# An antibody Fv against a glutaredoxin domain, edit by edit

The target was a glutaredoxin domain-containing protein from Parapedobacter.

Target sequence: MTRIIKFEKNDCAPCNQVSEFLDRRGISYEKVNPFDKPELAIQYKVRTVPTVIVLNQDQETQRIIGFKPEELSALTM

Starting Fv, with its heavy (HC) and light (LC) chains each numbered sequentially: VH: QVQLQESGPGLVKPSQTLSLTCSFSGFSVGSDSFAGGWIRQPSGKGLEWLAHIQGRGPAFYNPSLKSRLTISKDTSKNQVSLKITSVTAADTAVYFCAHLARGRSYFDYWGQGTLVTVSS VL: DIQMTQSTSSLSASVGDRVTITCRASQSISKELNWYQQKPGKAVKLLIYYASSLQSGVPSRFSGSGSGTDYTLTISSLQQEDFATYFCQQDLYLPLTFGQGTKLEIK

Predicted complex (target, then binder):
Amino acid sequence: MTRIIKFEKNDCAPCNQVSEFLDRRGISYEKVNPFDKPELAIQYKVRTVPTVIVLNQDQETQRIIGFKPEELSALTM
Amino acid sequence: QVQLQESGPGLVKPSQTLSLTCSFSGFSVGSDSFAGGWIRQPSGKGLEWLAHIQGRGPAFYNPSLKSRLTISKDTSKNQVSLKITSVTAADTAVYFCAHLARGRSYFDYWGQGTLVTVSS
Amino acid sequence: DIQMTQSTSSLSASVGDRVTITCRASQSISKELNWYQQKPGKAVKLLIYYASSLQSGVPSRFSGSGSGTDYTLTISSLQQEDFATYFCQQDLYLPLTFGQGTKLEIK
């Protein structure tokens, strides 16, 4: 029931850093480009990329804006 | 039980390619939870992470050596391999393979290491 | 890159001593700090992960602590088999980096 959504765009160095972090930790996530799916960016009130949204049973429990390894570290549990 | 065993050439001449293989027992190299990699200890120096690869997912490389490194896996032989091109005397080291713990990048099991000497 | 510094390269101690080994990161690593034991010709052994979590099969005389940039490994009562080189390693950032080691020798 945990969903992780990463809002990203092309040619975004900090977006790539977040992906590299999540990938090497084996964390599954859904990639969303706000340009391709603006309704999701509006729904979650995402204004910048990268933004990681953690949903537990469809409820947002965590939001990480930018490349913040200290906050991303908590996602491995 | 978990066992990791390195296999390497012992002696390599400068400018050649160094090839190393690690056989894993107790892990499936192709599984979603698997991560395995290489660390070396050059003579008179500490430990240096080289690369690691995931059972499903990408490989990761130390940027200081990235252009010379290739890490790969062979799921049928349950092995992880490392190639280092254009070796010099600076590549003389003991080479360790190791398993990376699920979810973090610490090395919970290591092989005993294999010495590789680069000499003309 | 995150530099890991072990300010003491060699430390002499006797069986039964309490020993503390220190490790400093060049920036905060949020307890993503691991400790290893190395003896010549043997596989390296993980002791502590995530600053203070004891690896399965490691004796309870080993403990770790620290946060931010400063971390310690403590051996509460040194045993004969504990004479080895100890390395710290951070896993918050790539490249993964190790300290240069602290050799623990018999006094």
């Amino acid at each position: 029931m945990t969903r992780i959504i990463k809002f990203e765009k092309n040619d975004c160095a900090p977006c790539n850093q977040v992906s590299e972090f999540l990938d090497r930790r084996g964390i599954s996530y859904e990639k969303v480009n706000p340009f391709d799916k603006p309704e999701l960016a509006i729904q979650y009130k995402v204004r910048t990329v990268p933004t990681v949204i953690v949903l537990n049973q469809d409820q947002e429990t965590q939001r990480i804006i930018g490349f913040k390894p200290e906050e991303l570290s908590a996602l491995t549990m | 039980q978990v066992q990791l065993q390195e296999s390497g050439p012992g002696l390599v001449k400068p400018s050649q390619t160094l090839s190393l293989t690690c056989s894993f027992s107790g892990f499936s190299v192709g599984s979603d939870s698997f991560a395995g990699g290489w660390i070396r200890q050059p003579s008179g120096k500490g430990l240096e992470w080289l690369a690691h690869i995931q059972g499903r997912g990408p490989a990761f490389y130390n940027p200081s050596l990235k252009s010379r490194l290739t890490i790969s896996k062979d799921t049928s032989k349950n092995q992880v391999s490392l190639k280092i091109t254009s070796v010099t005397a600076a590549d003389t080291a003991v080479y360790f393979c190791a398993h990376l713990a699920r979810g973090r990048s610490y090395f919970d099991y290591w092989g005993q290491g294999t010495l590789v000497t680069v000499s003309s | 890159d995150i530099q890991m510094t072990q300010s003491t390269s060699s430390l002499s101690a006797s069986v039964g001593d309490r020993v503390t080994i220190t490790c400093r990161a060049s920036q905060s690593i949020s307890k993503e700090l691991n400790w290893y034991q190395q003896k010549p010709g043997k596989a390296v052994k993980l002791l502590i992960y995530y600053a203070s979590s004891l690896q399965s099969g490691v004796p309870s005389r080993f403990s770790g602590s620290g946060s931010g940039t400063d971390y310690t490994l403590t051996i509460s009562s040194l045993q004969q088999e504990d004479f080895a080189t100890y390395f710290c390693q951070q896993d918050l950032y790539l490249p993964l980096t190790f300290g240069q080691g602290t050799k623990l020798e018999i006094k």

None of these binders was made or tested, so every structure and outcome is a computed prediction.

## The CDR3 loops

The first edit was LC L96I, at a leucine that grazed the target's Arg24. (Residues without a chain label belong to the target.) Introducing it brought no real shift in predicted binding, and it was not kept. The isoleucine made no lasting contact, but there had been little to lose.

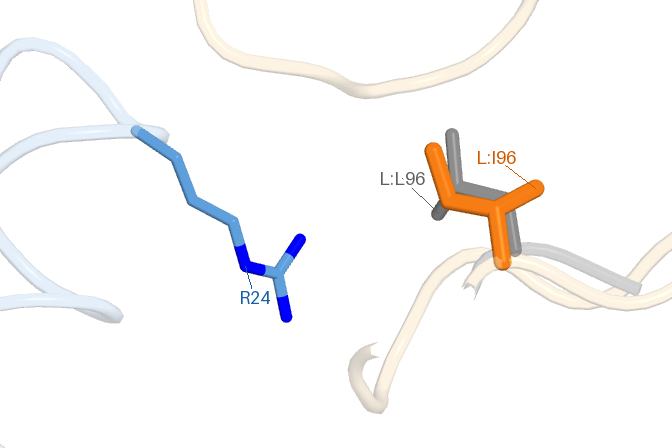
LC L96I near Arg24, with the old side chain gray, the new one orange and the target blue. Only one of the repeated predictions is pictured each time, with dashes for its possible hydrogen bonds; some don't hold up in repeat predictions, and the text doesn't count them.

HC G103Q added a side chain where glycine brushed Arg25 and Thr76. In this variant, predicted recognition of the target was poorer. No reliable pose emerged to explain why.

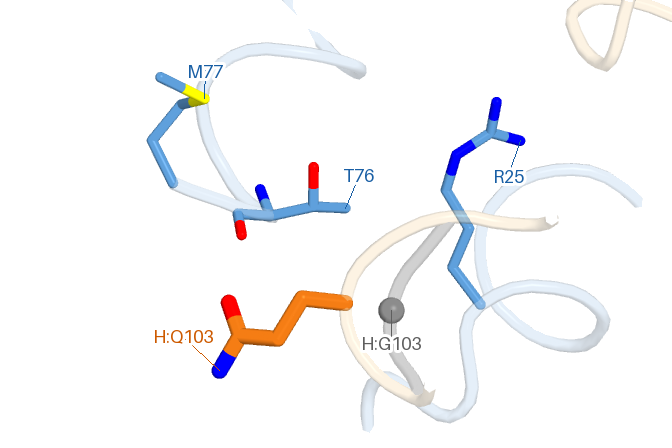
HC G103Q with target Arg25, Thr76 and Met77.

LC L94S shortened a leucine that rested against Glu20 and Arg24. With this edit, predicted affinity rose sharply, making the variant the best design so far. Serine hardly reached either residue, but HC His52 now packed against Arg24 and HC Gln54 hydrogen-bonded to its backbone. HC Arg104 also lost its close approach to the like-charged Arg25. Removing bulk may have let the Fv settle more comfortably.

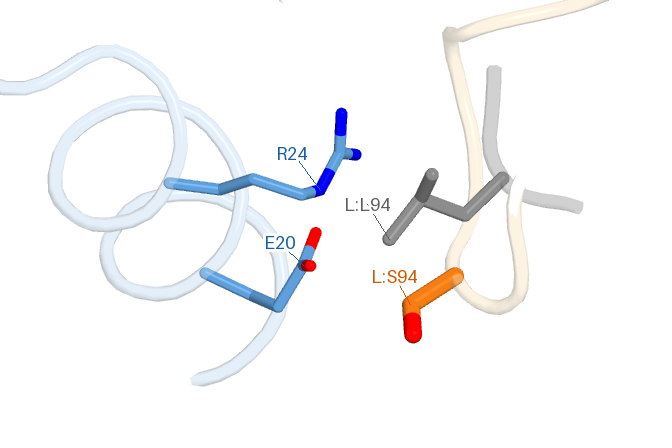
LC L94S with target Glu20 and Arg24.

## Around Asp23, Arg24 and Arg25

HC P58R replaced a proline that by now had no stable contact. Introducing it improved predicted binding, and it was carried forward with LC L94S. The arginine lay against Asp23 and formed a salt bridge, probably helping by bringing a positive charge within reach of that acid. HC Arg56 also gained a hydrogen bond to Ser28.

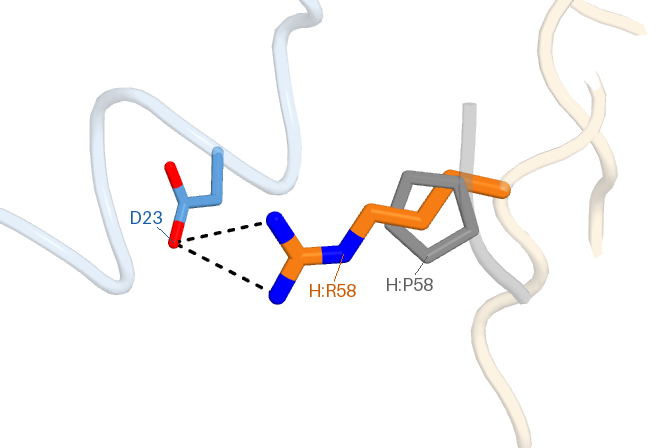
HC P58R with target Asp23.

LC E32K reversed the charge of a glutamate that formed a salt bridge with Arg25 and a hydrogen bond with Ser73. Modelled recognition in this variant was far poorer. Its pose was uncertain, though repulsion between lysine and Arg25 is a plausible cause.

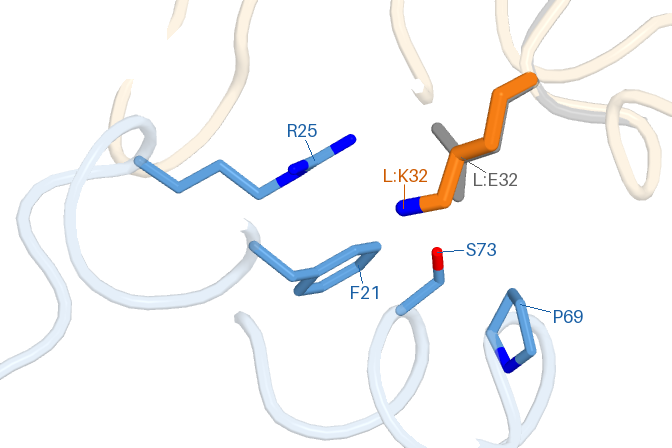
LC E32K laid onto the earlier design's pose, with target Phe21, Arg25, Pro69 and Ser73.

HC Q54F replaced the glutamine that hydrogen-bonded to the backbones of Asp23 and Arg24. Through this change, predicted affinity held steady, and glutamine stayed. The ring lay against Arg24, Arg25 and Gly26, so packing may have made up for the lost bonds.

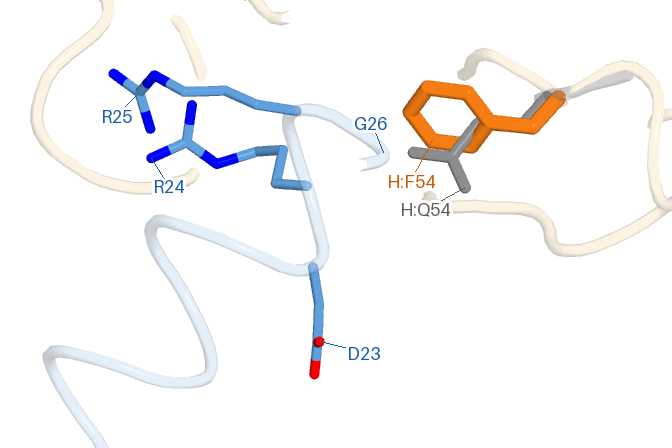
HC Q54F with target Asp23, Arg24, Arg25 and Gly26.

HC Q54N shortened that glutamine, while HC S105A removed a hydroxyl that hydrogen-bonded to Arg24. Introducing both brought a steep decline in predicted binding. Asparagine made no stable contact, alanine packed against Arg24 and Arg25, and HC His52 and LC Asp91 lost hydrogen bonds to Arg24. The polar network there seemed to unravel, though neither edit can be blamed alone.

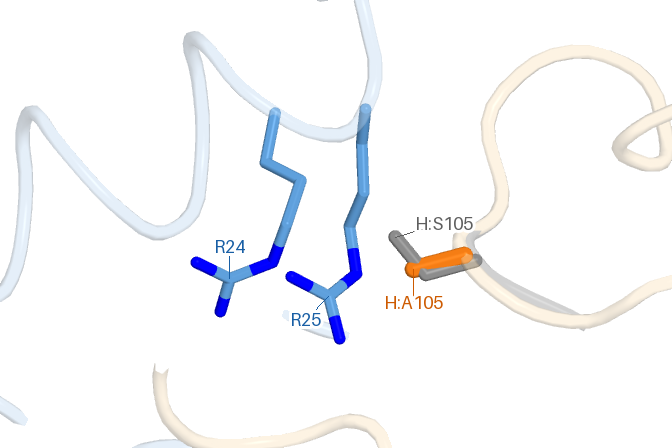
HC S105A with target Arg24 and Arg25.

HC S105L removed the same hydroxyl, alongside LC Y93S at a tyrosine resting on Phe67. In this variant, computed recognition was poorer. Leucine packed against Arg24 and Arg25, the new serine only skimmed Arg24, and LC Asp91 again lost its bond to that arginine. Losing the hydrogen bonds, the aromatic contact or both could explain the result.

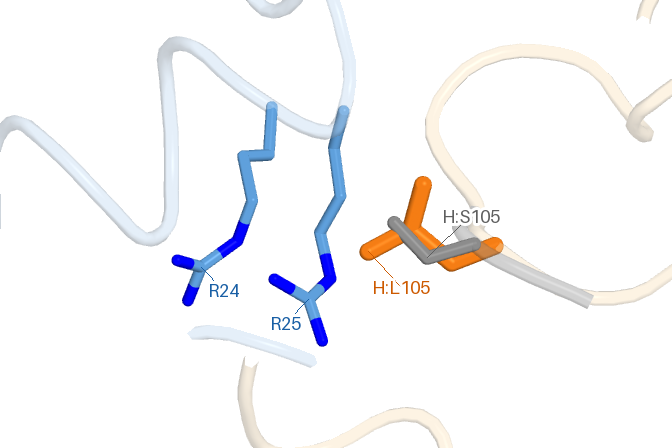
HC S105L with target Arg24 and Arg25.

## From Arg25 to Ser73 and Thr76

LC E32D shortened the acid that engaged Arg25 and Ser73. With this edit, predicted affinity fell a long way. Aspartate kept both interactions, but HC Ser105 lost its bond to Arg24, HC His52 stopped packing there, and HC Arg104 came close to Arg25 again. Holding the same partners with a shorter side chain may have shifted the whole Fv.

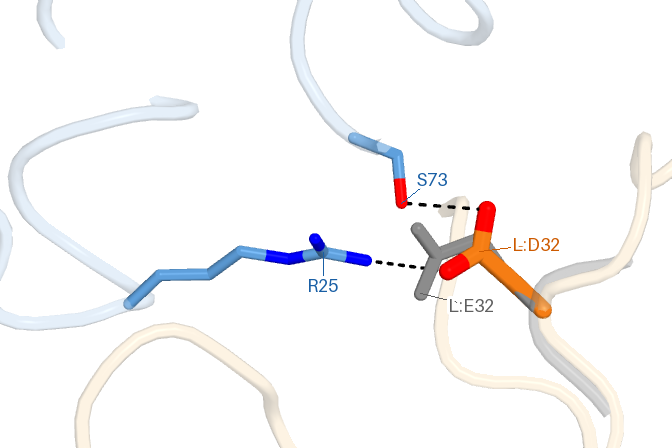
LC E32D with target Arg25 and Ser73, the old binder laid onto the new pose.

HC R56Y and HC G103E changed an arginine bonded to Ser28 and the glycine lightly touching Arg25, Ile27 and Thr76. Introducing them gave a large decline in predicted binding. Tyrosine found no steady partner, and glutamate formed no salt bridge with Arg25. The cost may have arisen nearby, where HC His52 lost its bond to the Arg24 backbone and HC Arg104 approached Arg25.

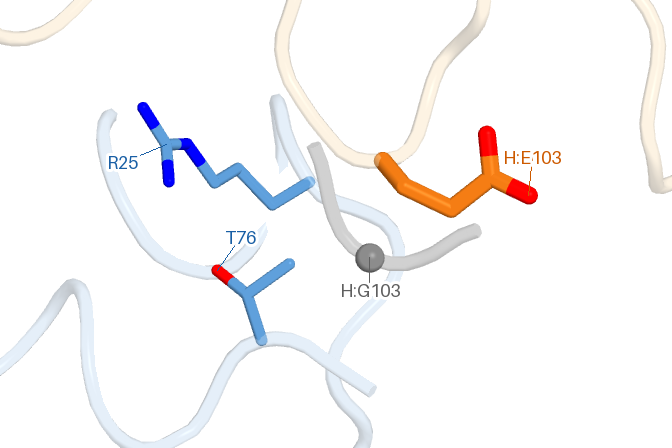
HC G103E with target Arg25 and Thr76.

HC R104Q replaced an arginine hydrogen-bonded to Thr76 and the Ser73 backbone, while LC E32F replaced the glutamate holding Arg25 and Ser73. In this variant, predicted recognition was better, and both edits joined the best design so far. Glutamine bonded to the side chain and backbone of Thr76, phenylalanine packed against Phe21, Pro69 and Ser73, and LC Tyr50 gained a bond to Ser73. The ring probably suited this largely nonpolar patch, while a neutral glutamine could not repel Arg25. Neither edit was tried alone.

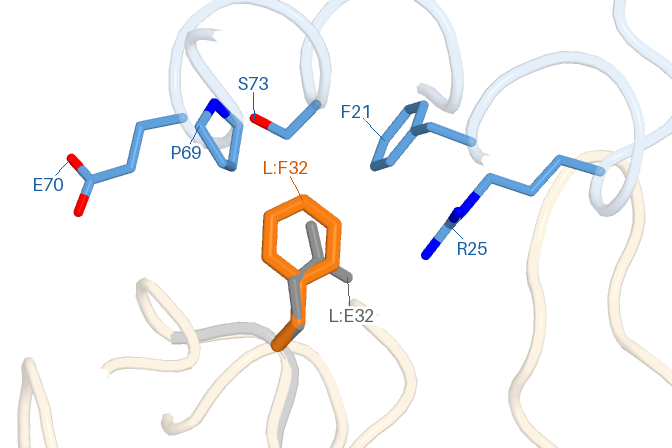
LC E32F with target Phe21, Arg25, Pro69, Glu70 and Ser73.

## CDR-L3 and the CDR2 loops

LC Y93W and LC S94K enlarged the tyrosine on Phe67 and the serine that just reached Glu20 and Arg24. With the pair, predicted affinity fell sharply. The model could not place this variant reliably. Crowding would fit the earlier preference for serine over leucine at LC 94, but tryptophan may also have contributed.

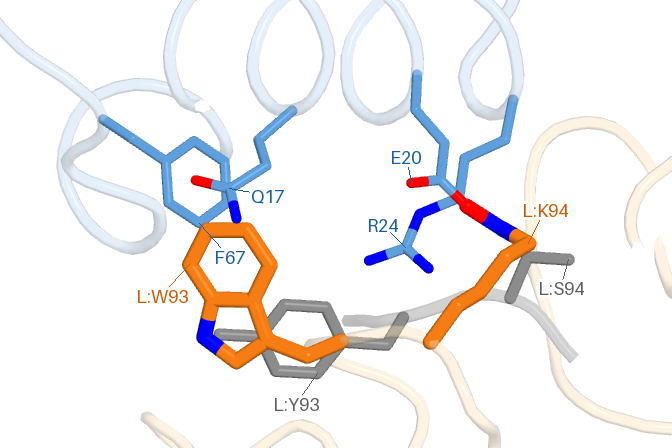
LC Y93W and LC S94K with target Gln17, Glu20, Arg24 and Phe67.

LC Y50S removed a ring touching Ser73 and Met77. With it came LC D91E, at an aspartate whose backbone bonded to Arg24 and Arg25 and whose charge paired with Arg25. Introducing the two brought a decline in expected binding. Glutamate preserved those interactions, whereas serine lost touch with the target, making the missing tyrosine the likelier cause.

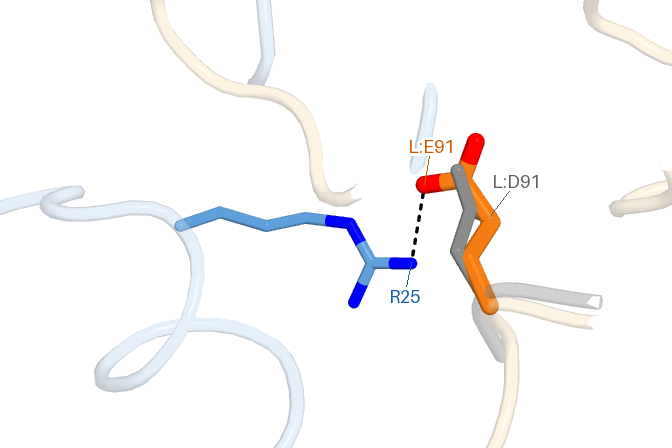
LC D91E with target Arg25.

HC R56S replaced an arginine that now only grazed Ser28. In this variant, predicted recognition was intact, though the edit was not kept. Serine made no lasting contact, suggesting that the arginine contributed little at this stage.

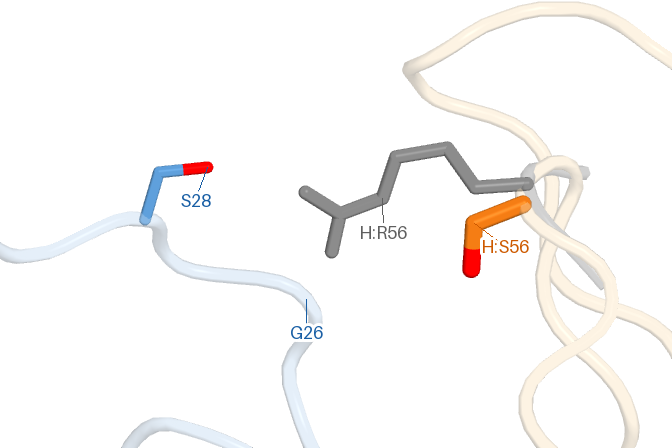
HC R56S with target Gly26 and Ser28.

## Arg24 and the surrounding surface

LC L96Y enlarged a leucine that by now packed against Arg24. Through this edit, modelled affinity fell. Tyrosine kept the packing and added a hydrogen bond to Arg24, but HC His52 no longer packed there. The new bond may not have repaid the disturbance to a neighbour.

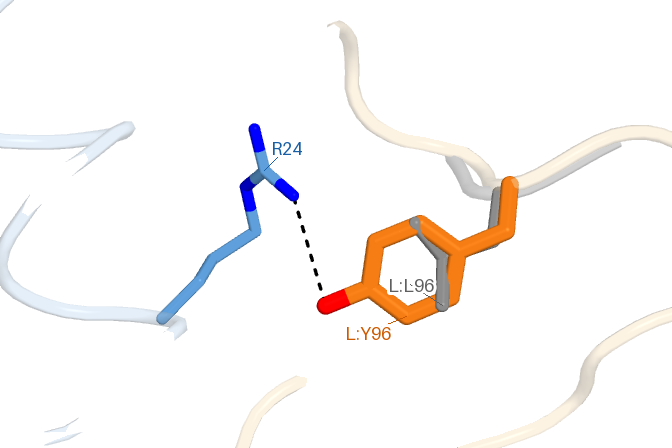
LC L96Y with target Arg24.

HC H52W replaced the histidine holding Arg24, and LC F32W the ring lying on Phe21, Pro69 and Ser73. Introducing both gave a steep decline in predicted binding. There was no trustworthy pose to inspect, although either tryptophan may have been too large.

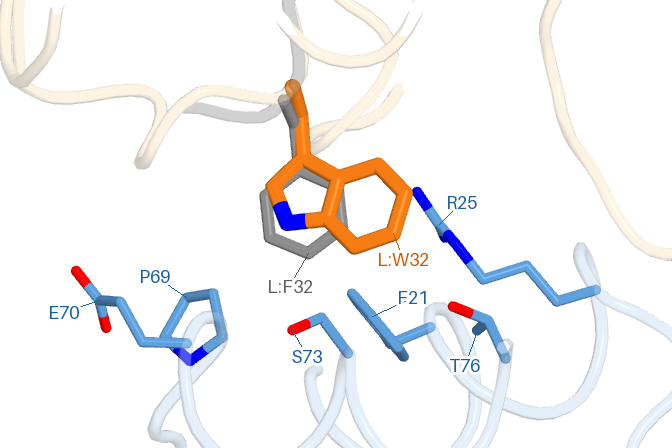
LC F32W with target Phe21, Arg25, Pro69, Glu70, Ser73 and Thr76.

HC G103L changed the glycine that skimmed Arg25, Ile27 and Thr76. In this variant, computed recognition was about the same, so glycine stayed. Leucine packed against Ile27 and Thr76, which suggests that size alone did not explain the earlier glutamine and glutamate results. Polarity may have mattered more.

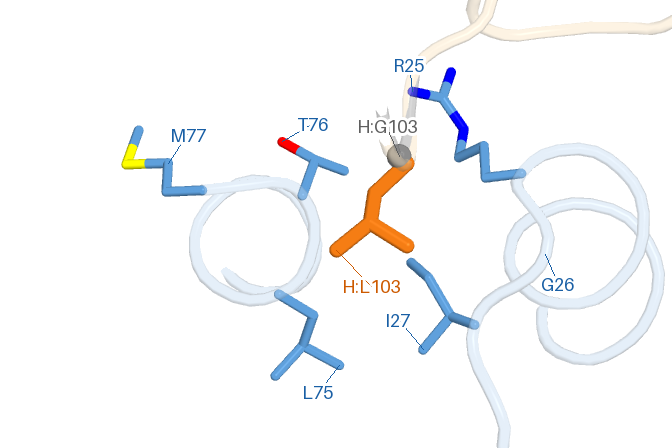
HC G103L with nearby target residues, including Arg25, Ile27 and Thr76.

LC Y93E put an acid in place of the tyrosine on Phe67. With this edit, predicted affinity fell. Glutamate only brushed Glu20 and Arg24. Although the LC Ser94 backbone gained a bond to Glu20, HC His52 and HC Gln104 lost bonds to the target backbone. As with serine here, giving up the aromatic contact probably carried a cost.

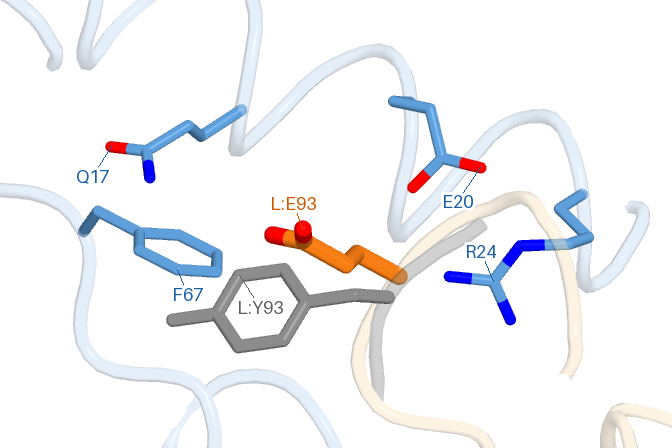
LC Y93E with target Gln17, Glu20, Arg24 and Phe67.

## The whole interface

The best design overall carried LC L94S, HC P58R, HC R104Q and LC E32F. It was predicted to bind far better than the start, with a confidently modelled interface.

Final sequence: VH: QVQLQESGPGLVKPSQTLSLTCSFSGFSVGSDSFAGGWIRQPSGKGLEWLAHIQGRGRAFYNPSLKSRLTISKDTSKNQVSLKITSVTAADTAVYFCAHLARGQSYFDYWGQGTLVTVSS VL: DIQMTQSTSSLSASVGDRVTITCRASQSISKFLNWYQQKPGKAVKLLIYYASSLQSGVPSRFSGSGSGTDYTLTISSLQQEDFATYFCQQDLYSPLTFGQGTKLEIK

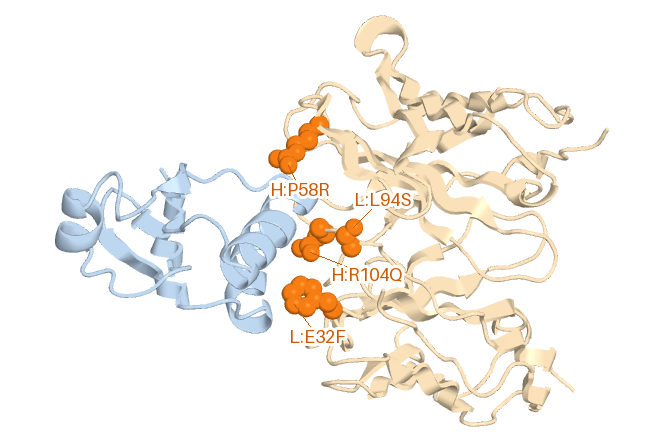
The final complex, with the target pale blue, the binder pale orange and the changed side chains as orange spheres.

The predictions favor a binder organized around Arg24 and Arg25. Hydrogen bonds to Arg24 came from HC His52, HC Gln54 and HC Ser105 and from the backbones of LC Asp91 and LC Leu92, while HC Phe60 and LC Leu96 packed against it. Charge helped to frame this centre, with LC Asp91 facing Arg25 and HC Arg58 facing Asp23.

Around it, they favor a small residue at LC 94 and tyrosines at LC 93, for Phe67, and probably LC 50, for Ser73 and Met77. Phenylalanine at LC 32 and a neutral hydrogen-bonding glutamine at HC 104 were favored as a pair. There was room for phenylalanine at HC 54, serine at HC 56 and leucine at HC 103.

The predictions argue against lysine or aspartate at LC 32, glutamate at LC 93, tyrosine at LC 96 and long polar side chains at HC 103. With less certainty, because the edits came in pairs, they also discourage removing the HC Ser105 hydroxyl or fitting tryptophans into the positions tried.